# Supplementary Note: Mutations in a Minibinder Against a YdcF Family Protein from Xanthocytophaga

Target, a YdcF family protein from Xanthocytophaga (possibly one domain of it): MEGIILILGHTNSMEGILSTIAQDRLQMGITVHQQHSTFAIVCTGGFGEHFNTTQYPHAMYAQQYLVEQGIDASLILNPVLSKNTVEDASLSRSVLEQYKPQMVIVVSSDFHMPRVKYLFTYFQPSQPITFISATSALSKECLQQLTSHEEQALARLKSMYLSENSIFTNFNHPTTDS

Starting design, a minibinder of 76 residues: MFEVIDLKRASSRIYLFPVKLGDEIYYFFVVRLPDGRIKFWFWVERPDGFERYSYEEEFARFVRRVLRELDEDDDD

Folding the sequences together gives this model.
């Protein structure tokens, strides 16, 4: 297999409407796929009280978005039904072991990328990964709040792994209502 | 036996529907490819996590039957 583009999930409403952040990530994934048209695509995101309370996985709404935007559905692989960013990194291992792609591209938001890089490096230490950021169409105030949250979450992760505990964190998906 | 609970046509090529199979509900995502082939995924939540069944041929026949019935209704 030539390559895989992993598009990390965000949130959707109770009606299954993808958040702006989720759509920004998917649009970047589409742009990347235009430059790598033979690559397979994997979406992440299952179920959770703070990101998807519907009966369908978050990644299914992401897959619907991709197909509606013209992505060839034959290139879309089974999703990773992750509950948080830690699981995005840890559960993606089985996909990479199954397909053994020559190239792996991980797409997420600019503000989230430091934590994504840390977690994927921690759980996929021997896997070369190209990280590509989606620019977030958010206000400067909102982006600053998200960036501050991400800095605190990353600091906690680094503290936990310095103690050499494989403790998962519950900072998986930011909420938009706070 | 497969019992479609609520079929939702998300677009001209995308169908979403829950299916009752025994005491469980399977959530199907079905795409009709341009060459007429069908690609689908399904999920079922269980107490110990998600499981995938090896009923792919039976599920494929079921999905094709559902789509055929929809095409016949559209021909009216």
């Amino acid at each position: 297999m030539e390559g895989i583009i992993l598009i990390l999930g965000h949130t959707n409403s109770m009606e299954g409407i993808l958040s702006t952040i989720a759509q920004d990530r998917l649009q970047m994934g589409i742009t990347v796929h235009q430059q790598h048209s033979t690559f397979a695509i994997v979406c992440t995101g299952g179920f959770g009280e703070h990101f998807n309370t519907t009966q369908y996985p978050h990644a299914m709404y992401a897959q619907q978005y991709l197909v509606e935007q013209g992505i060839d559905a034959s290139l879309i692989l089974n999703p990773v039904l992750s509950k948080n960013t830690v699981e995005d990194a840890s559960l993606s291992r089985s996909v990479l072991e199954q397909y053994k792609p020559q190239m792996v591209i991980v797409v997420s938001s600019d503000f989230h990328m430091p934590r994504v890089k840390y977690l994927f490096t921690y759980f996929q230490p021997s896997q070369p990964i190209t990280f590509i950021s989606a620019t977030s169409a958010l206000s400067k105030e909102c982006l600053q709040q998200l960036t501050s949250h991400e800095e605190q979450a990353l600091a906690r992760l680094k503290s936990m792994y310095l103690s050499e505990n494989s403790i998962f964190t519950n900072f998986n998906h930011p909420t938009t209502d706070s | 036996m497969f019992e479609v609970i609520d079929l939702k046509r998300a677009s001209s090529r995308i169908y979403l529907f829950p299916v009752k199979l025994g005491d469980e509900i399977y959530y199907f995502f079905v795409v009709r490819l341009p060459d007429g082939r069908i690609k689908f995924w399904f999920w079922v939540e269980r107490p110990d996590g998600f499981e995938r069944y090896s009923y792919e041929e039976e599920f494929a026949r079921f999905v094709r039957r559902v789509l055929r019935e929809l095409d016949e209704d559209d021909d009216d």

## The site and the starting interface

The target surface is built around a helix that presents Met60, Gln63, Gln64 and Val67. Beside it lie two loop stretches, one with Phe47, Gln55, Tyr56 and Pro57, the other running from Asn78 to Ser82. Much of this surface is nonpolar, with polar groups at its edges.

The binder meets it mainly with three β-strands. On strand 2, Ile14 contacts Gln64 and Val67, and Leu16 contacts Tyr56 and Met60. On strand 3, Tyr27 lies against Gln55 and Tyr56, Phe29 against Met60, Gln63 and Gln64, and Val31 against Ala73. On strand 4, Lys39 and Trp41 reach the stretch from Ala73 to Asn78, while Trp43 covers Pro57, Met60, Pro79 and Leu81. Phe50 and Arg52 add loop contacts.

Structures and binding effects here are all computed, not measured, and any of them may be mistaken. Each round changes the best design so far, and a mutation is carried forward only if the result is predicted to be better.

## Round 1: F28A

Phe28 sits on strand 3 of the binder and makes only marginal contact with the target's Tyr56. The mutation replaces its large aromatic ring with a single methyl group.

F28A is predicted to destabilize the complex, and the best design so far is unchanged. The model gives no reliable placement for Ala28, and the slight contact with Tyr56 does not explain the loss. Possibly the ring supports the binder's own fold.

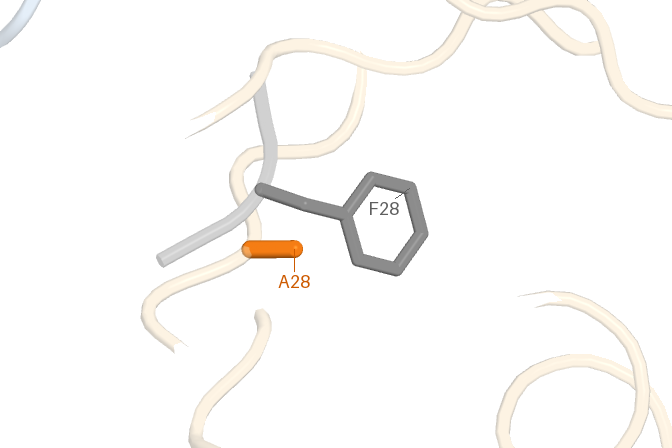
Close-up of F28A, with the old side chain in gray and the new one in orange; no target residue, which would be blue, is close enough to be drawn. Throughout, dashed lines are the polar contacts of just the one model drawn; a bond that most other predictions lack is treated as absent in the text.

## Round 2: L16E

Leu16, on strand 2, rests its nonpolar side chain on the target's Tyr56 and Met60. The mutation puts a negatively charged carboxylate in its place.

Computed binding goes down, so Leu16 stays. The new side chain has no dependable pose, but a likely reason is that a charge is costly to bury against a nonpolar residue such as Met60.

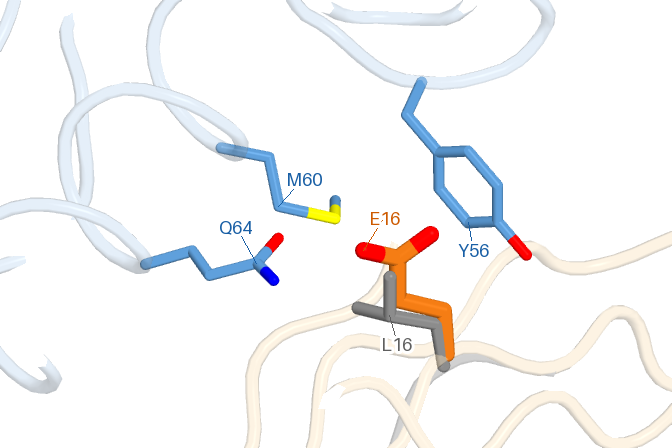
Close-up of L16E, with the target's Tyr56, Met60 and Gln64.

## Round 3: K39L + W41S

Both residues are on strand 4. The side chain of Lys39 hydrogen-bonds to the target's backbone at Ala73, Ser74 and Ile76, and also lies against Ala73. Trp41 covers Ile76 and Asn78 and hydrogen-bonds to Asn78. The pair of mutations gives position 39 a nonpolar side chain and position 41 a small polar one.

Together they are predicted to be damaging, and neither is kept. No trustworthy contacts can be read for the new residues. Leucine cannot make lysine's side-chain hydrogen bonds and serine has far less surface than tryptophan, so either change may contribute; the round does not separate them.

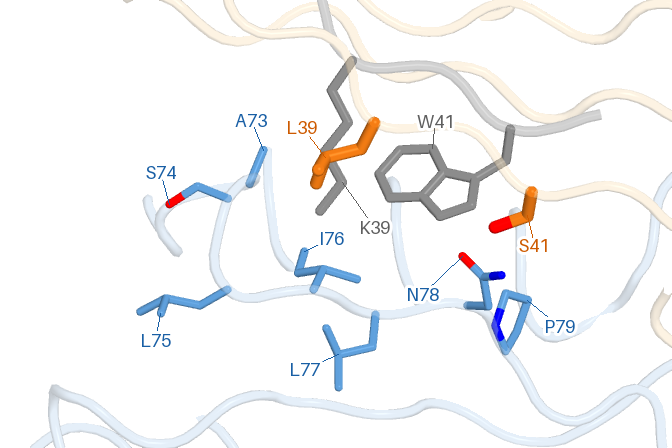
Close-up of K39L + W41S, with the target's Ala73 to Pro79.

## Round 4: I14L

Ile14, on strand 2, contacts the target's Gln64 and Val67. Leucine has the same number of carbons but branches one position farther from the backbone.

The mutation is predicted to be harmful, and Ile14 remains. The modelled position of Leu14 is too uncertain to interpret. Since size and polarity hardly change, the different branching is the likeliest cause, perhaps through a poorer fit.

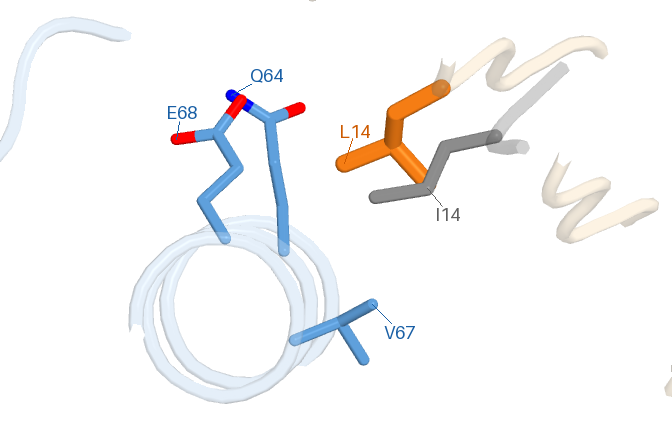
Close-up of I14L, with the target's Gln64, Val67 and Glu68.

## Round 5: W43V

Trp43, on strand 4, spreads over the target's Pro57, Met60, Pro79 and Leu81. Valine is also nonpolar but much smaller.

W43V is predicted to be tolerated: computed binding stays about the same, and the best design so far does not change. Val43 keeps Pro79 and Leu81 but gives up Pro57 and Met60. The binder also shifts. Lys8 gains a backbone hydrogen bond to Tyr56, while Phe17 loses its own and Lys39 loses its bond to the backbone of Ala73. Gains elsewhere may roughly offset the lost surface.

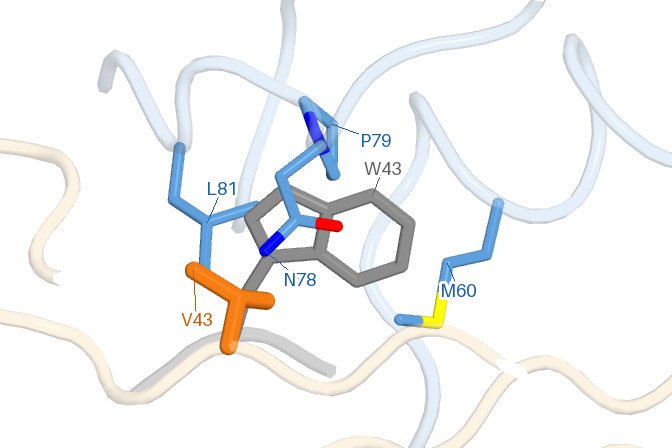
Close-up of W43V, with the old binder laid onto the new pose and the target's Met60, Asn78, Pro79 and Leu81.

## Round 6: R13Q + F17H

Arg13, in a loop, only grazes the target's Val67. Phe17, on strand 2, hydrogen-bonds to Tyr56 through its backbone rather than its ring. The mutations remove a positive charge at 13 and bring in a smaller, more polar ring at 17.

This combination is predicted to destabilize the complex, and both original residues stay. Neither new side chain is placed with confidence, and the earlier contacts do not show which mutation matters more or why.

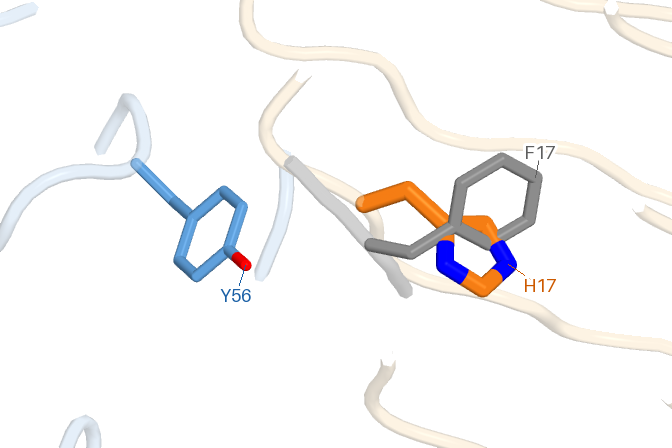
Close-up of the F17H part of R13Q + F17H, with the target's Tyr56.

## Round 7: W43Y

Position 43 is tested again, with Trp43 still covering Pro57, Met60, Pro79 and Leu81. Tyrosine keeps an aromatic ring but is smaller and ends in a hydroxyl.

Computed binding goes down, and Trp43 is retained. The pose of Tyr43 is not reliable enough to list contacts. One plausible reason is that the polar hydroxyl is poorly matched to these mostly nonpolar neighbors.

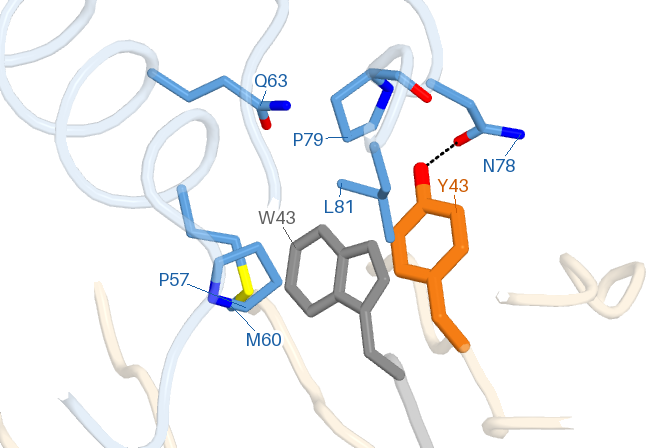
Close-up of W43Y, with the target's Pro57, Met60, Gln63, Asn78, Pro79 and Leu81.

## Round 8: P18R + W43F

Pro18, on strand 2, scarcely meets the target's Tyr56, whereas Trp43 has the broad nonpolar contacts described above. The mutations place a long, positively charged side chain at 18 and a smaller aromatic ring, without a hydroxyl, at 43.

The pair is predicted to be advantageous, and both mutations are carried forward. Arg18 now hydrogen-bonds to Gln55 and lies along Gln55 and Tyr56; Phe43 keeps Met60, Pro79 and Leu81 but not Pro57. Asp6 also gains a hydrogen bond to Tyr56. Arginine's added reach may help, as may a purely hydrocarbon ring at 43, but the two were not tested apart.

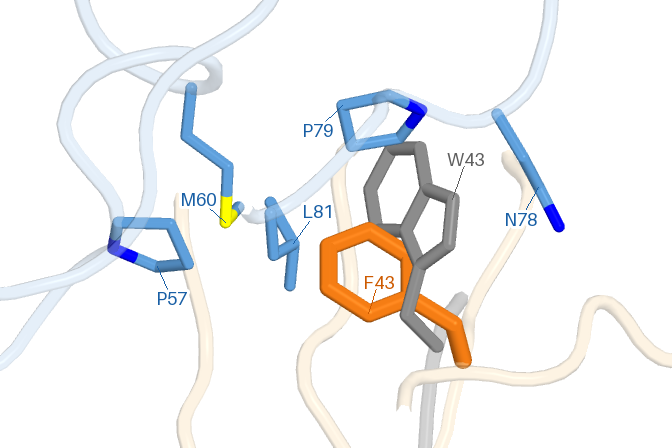
Close-up of the W43F part of P18R + W43F, with the old binder laid onto the new pose and the target's Pro57, Met60, Asn78, Pro79 and Leu81.

## Round 9: Y27F

In the new best design so far, Tyr27 on strand 3 touches the target's Phe47, Tyr56, Pro57 and Met60. The mutation removes only its hydroxyl.

Y27F is predicted to be harmless, with binding essentially level, so Tyr27 stays. Phe27 holds on to Phe47, Pro57 and Met60 and loses Tyr56. The aromatic ring probably does most of the work here, with the hydroxyl adding little.

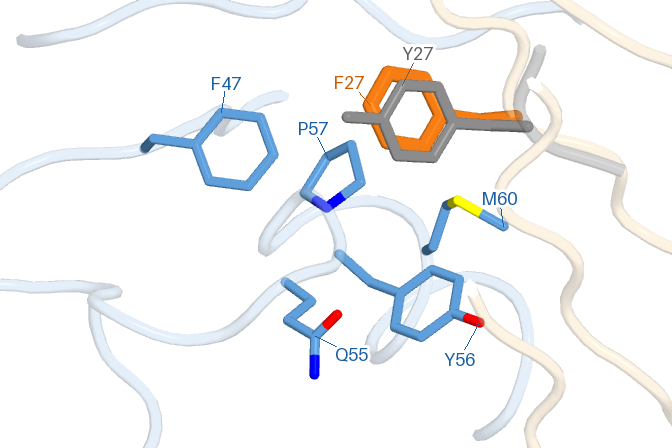
Close-up of Y27F, with the target's Phe47, Gln55, Tyr56, Pro57 and Met60.

## Round 10: L16F

Leu16 still contacts Tyr56 and Met60, and its backbone now hydrogen-bonds to Tyr56. The mutation exchanges its branched chain for a larger, flat aromatic ring.

L16F is predicted to stabilize the complex strongly, and it joins the best design so far. Phe16 touches Tyr56, Met60, Tyr61 and Gln64, a wider footprint than leucine had. The likely reason is the additional nonpolar and aromatic surface, although Asp6 also gains a hydrogen bond to Gln55.

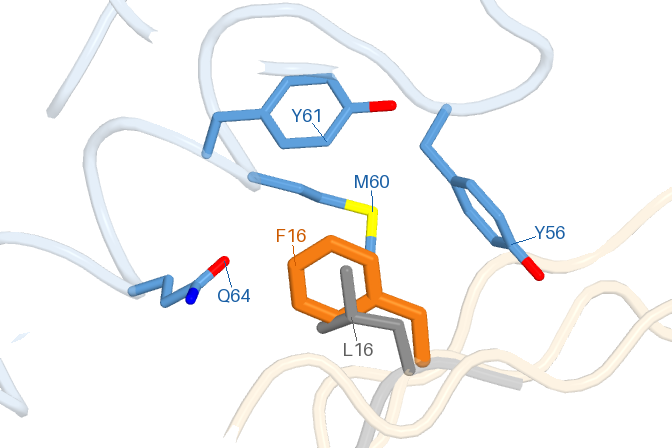
Close-up of L16F, with the target's Tyr56, Met60, Tyr61 and Gln64.

## Round 11: F17A + Y27L

Phe17 makes only slight contact with Tyr56, while Tyr27 touches Phe47, Tyr56, Pro57 and Met60. Both mutations remove an aromatic ring, leaving a methyl group at 17 and a branched nonpolar chain at 27.

Together they are predicted to be damaging, and neither is adopted. Leu27 keeps only Pro57, while Ala17 still just brushes Tyr56. The lost ring contacts at 27 may be part of the reason, but the effect of F17A cannot be separated out.

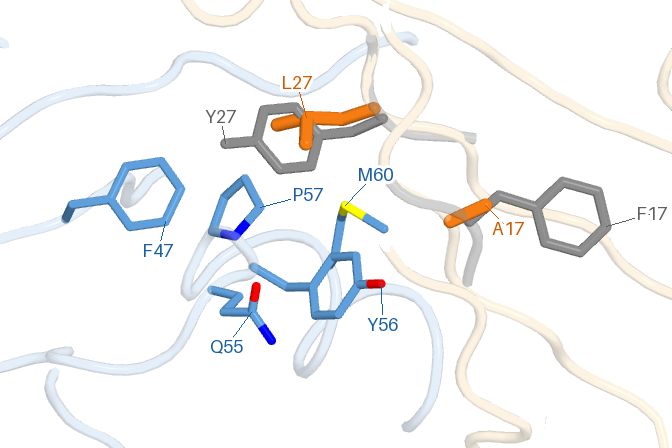
Close-up of F17A + Y27L, with the target's Phe47, Gln55, Tyr56, Pro57 and Met60.

## Round 12: D6H

Asp6, on strand 1, hydrogen-bonds through its side chain to Gln55 and Tyr56, and through its backbone to Tyr56. Histidine replaces the negative carboxylate with an aromatic ring that can still hydrogen-bond.

Computed binding goes up, and D6H is carried forward. His6 keeps both kinds of hydrogen bond to Tyr56 and lies against Gln55 and Tyr56. Its side-chain bond to Gln55 is gone, but Arg18 now makes one. The ring probably helps by adding contact surface without giving up all the polar contacts.

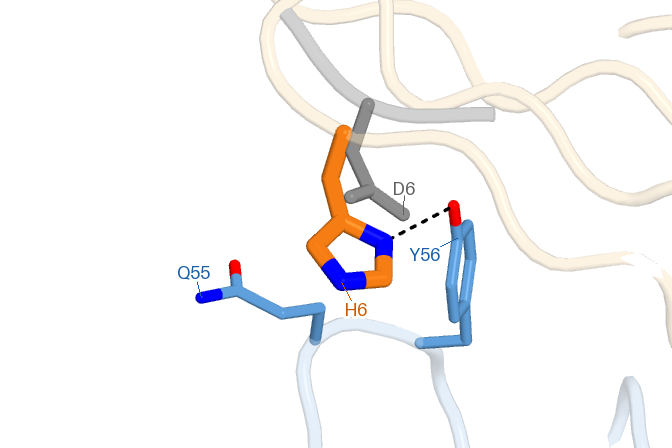
Close-up of D6H, with the target's Gln55 and Tyr56.

## Round 13: F29Q

Phe29, on strand 3, lies against Met60, Gln63, Gln64 and Val67 on the target's helix. Glutamine is polar and has no ring.

The mutation is predicted to be severely harmful, and Phe29 stays. Gln29 makes a hydrogen bond to Gln63 but loses the packing. A single polar contact probably cannot replace that much buried nonpolar surface.

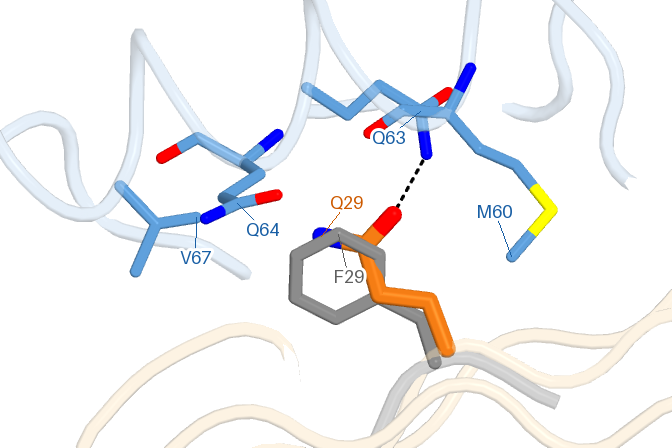
Close-up of F29Q, with the target's Met60, Gln63, Gln64 and Val67.

## Round 14: F42A

Phe42, on strand 4, comes only marginally near the target's Asn78. Alanine removes nearly all of its side chain.

F42A is predicted to destabilize the complex, so the phenylalanine is kept. Ala42 has no lasting target contact, and backbone hydrogen bonds from Leu7 and Lys8 to Tyr56 disappear. So small a direct contact does not explain the result; lost support within the binder is one possibility.

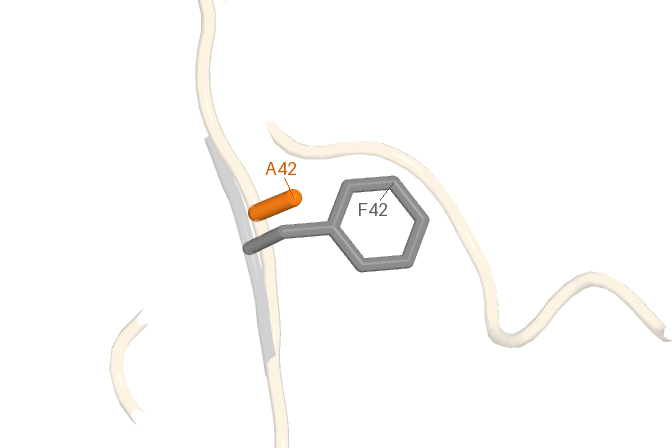
Close-up of F42A, where no target residue is close enough to be drawn.

## Round 15: F17M

Phe17 again has just a slight contact with Tyr56. Methionine is nonpolar too, but flexible and not aromatic.

The prediction is a damaging one, and Phe17 is retained. Met17 touches Tyr56 as lightly as before, while the backbone bonds from Leu7 and Lys8 to Tyr56 are lost. The direct contacts do not account for the drop, though a ring may be preferred here for the binder's own packing.

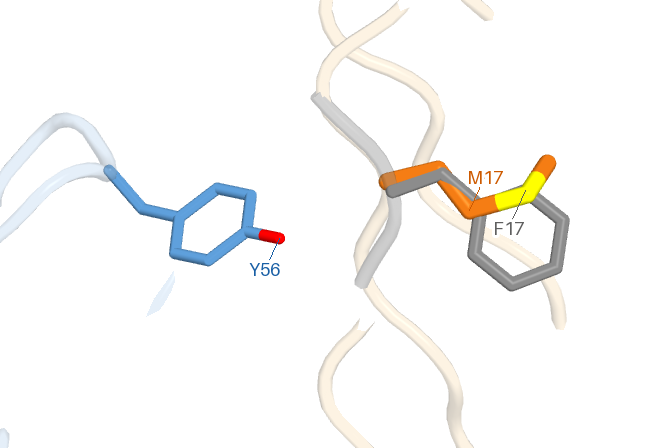
Close-up of F17M, with the target's Tyr56.

## The final design

The best design overall is the one reached with D6H. It carries D6H, L16F, P18R and W43F, and is predicted to bind far better than the starting design.

Final design: MFEVIHLKRASSRIYFFRVKLGDEIYYFFVVRLPDGRIKFWFFVERPDGFERYSYEEEFARFVRRVLRELDEDDDD

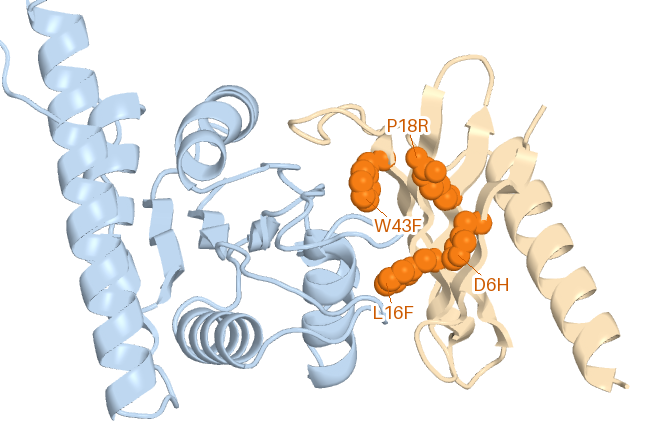
The whole final complex, with the target in pale blue, the binder in pale orange and the side chains that differ from the start as orange spheres.

## What this target wants from a binder

The predictions favor a nonpolar, largely aromatic center facing Tyr56, Pro57, Met60 and the helix up to Val67. Position 16 is the clearest case: phenylalanine is much preferred to leucine, and glutamate is disfavored. Position 29 needs its phenylalanine, since a polar replacement is costly even when it makes a hydrogen bond. At 27 an aromatic ring appears sufficient, with or without the hydroxyl; leucine looks worse, but was tried only alongside F17A.

Position 43 should be nonpolar. Tryptophan and valine come out about equal, tyrosine is worse, and phenylalanine is part of a favorable pair whose credit is shared with P18R. Isoleucine is preferred to leucine at 14.

Around Gln55 and Tyr56, the predictions favor side chains that combine contact surface with hydrogen bonding. Histidine at 6 fits that description, and arginine at 18 probably does too. Lys39 and Trp41 are best left in place, though only their joint replacement was tested.

What to avoid is charge or polarity in the nonpolar center, and trimming aromatic residues just because they barely touch the target. Changes at 28 and 42, and methionine at 17, are all predicted to hurt despite slight direct contacts.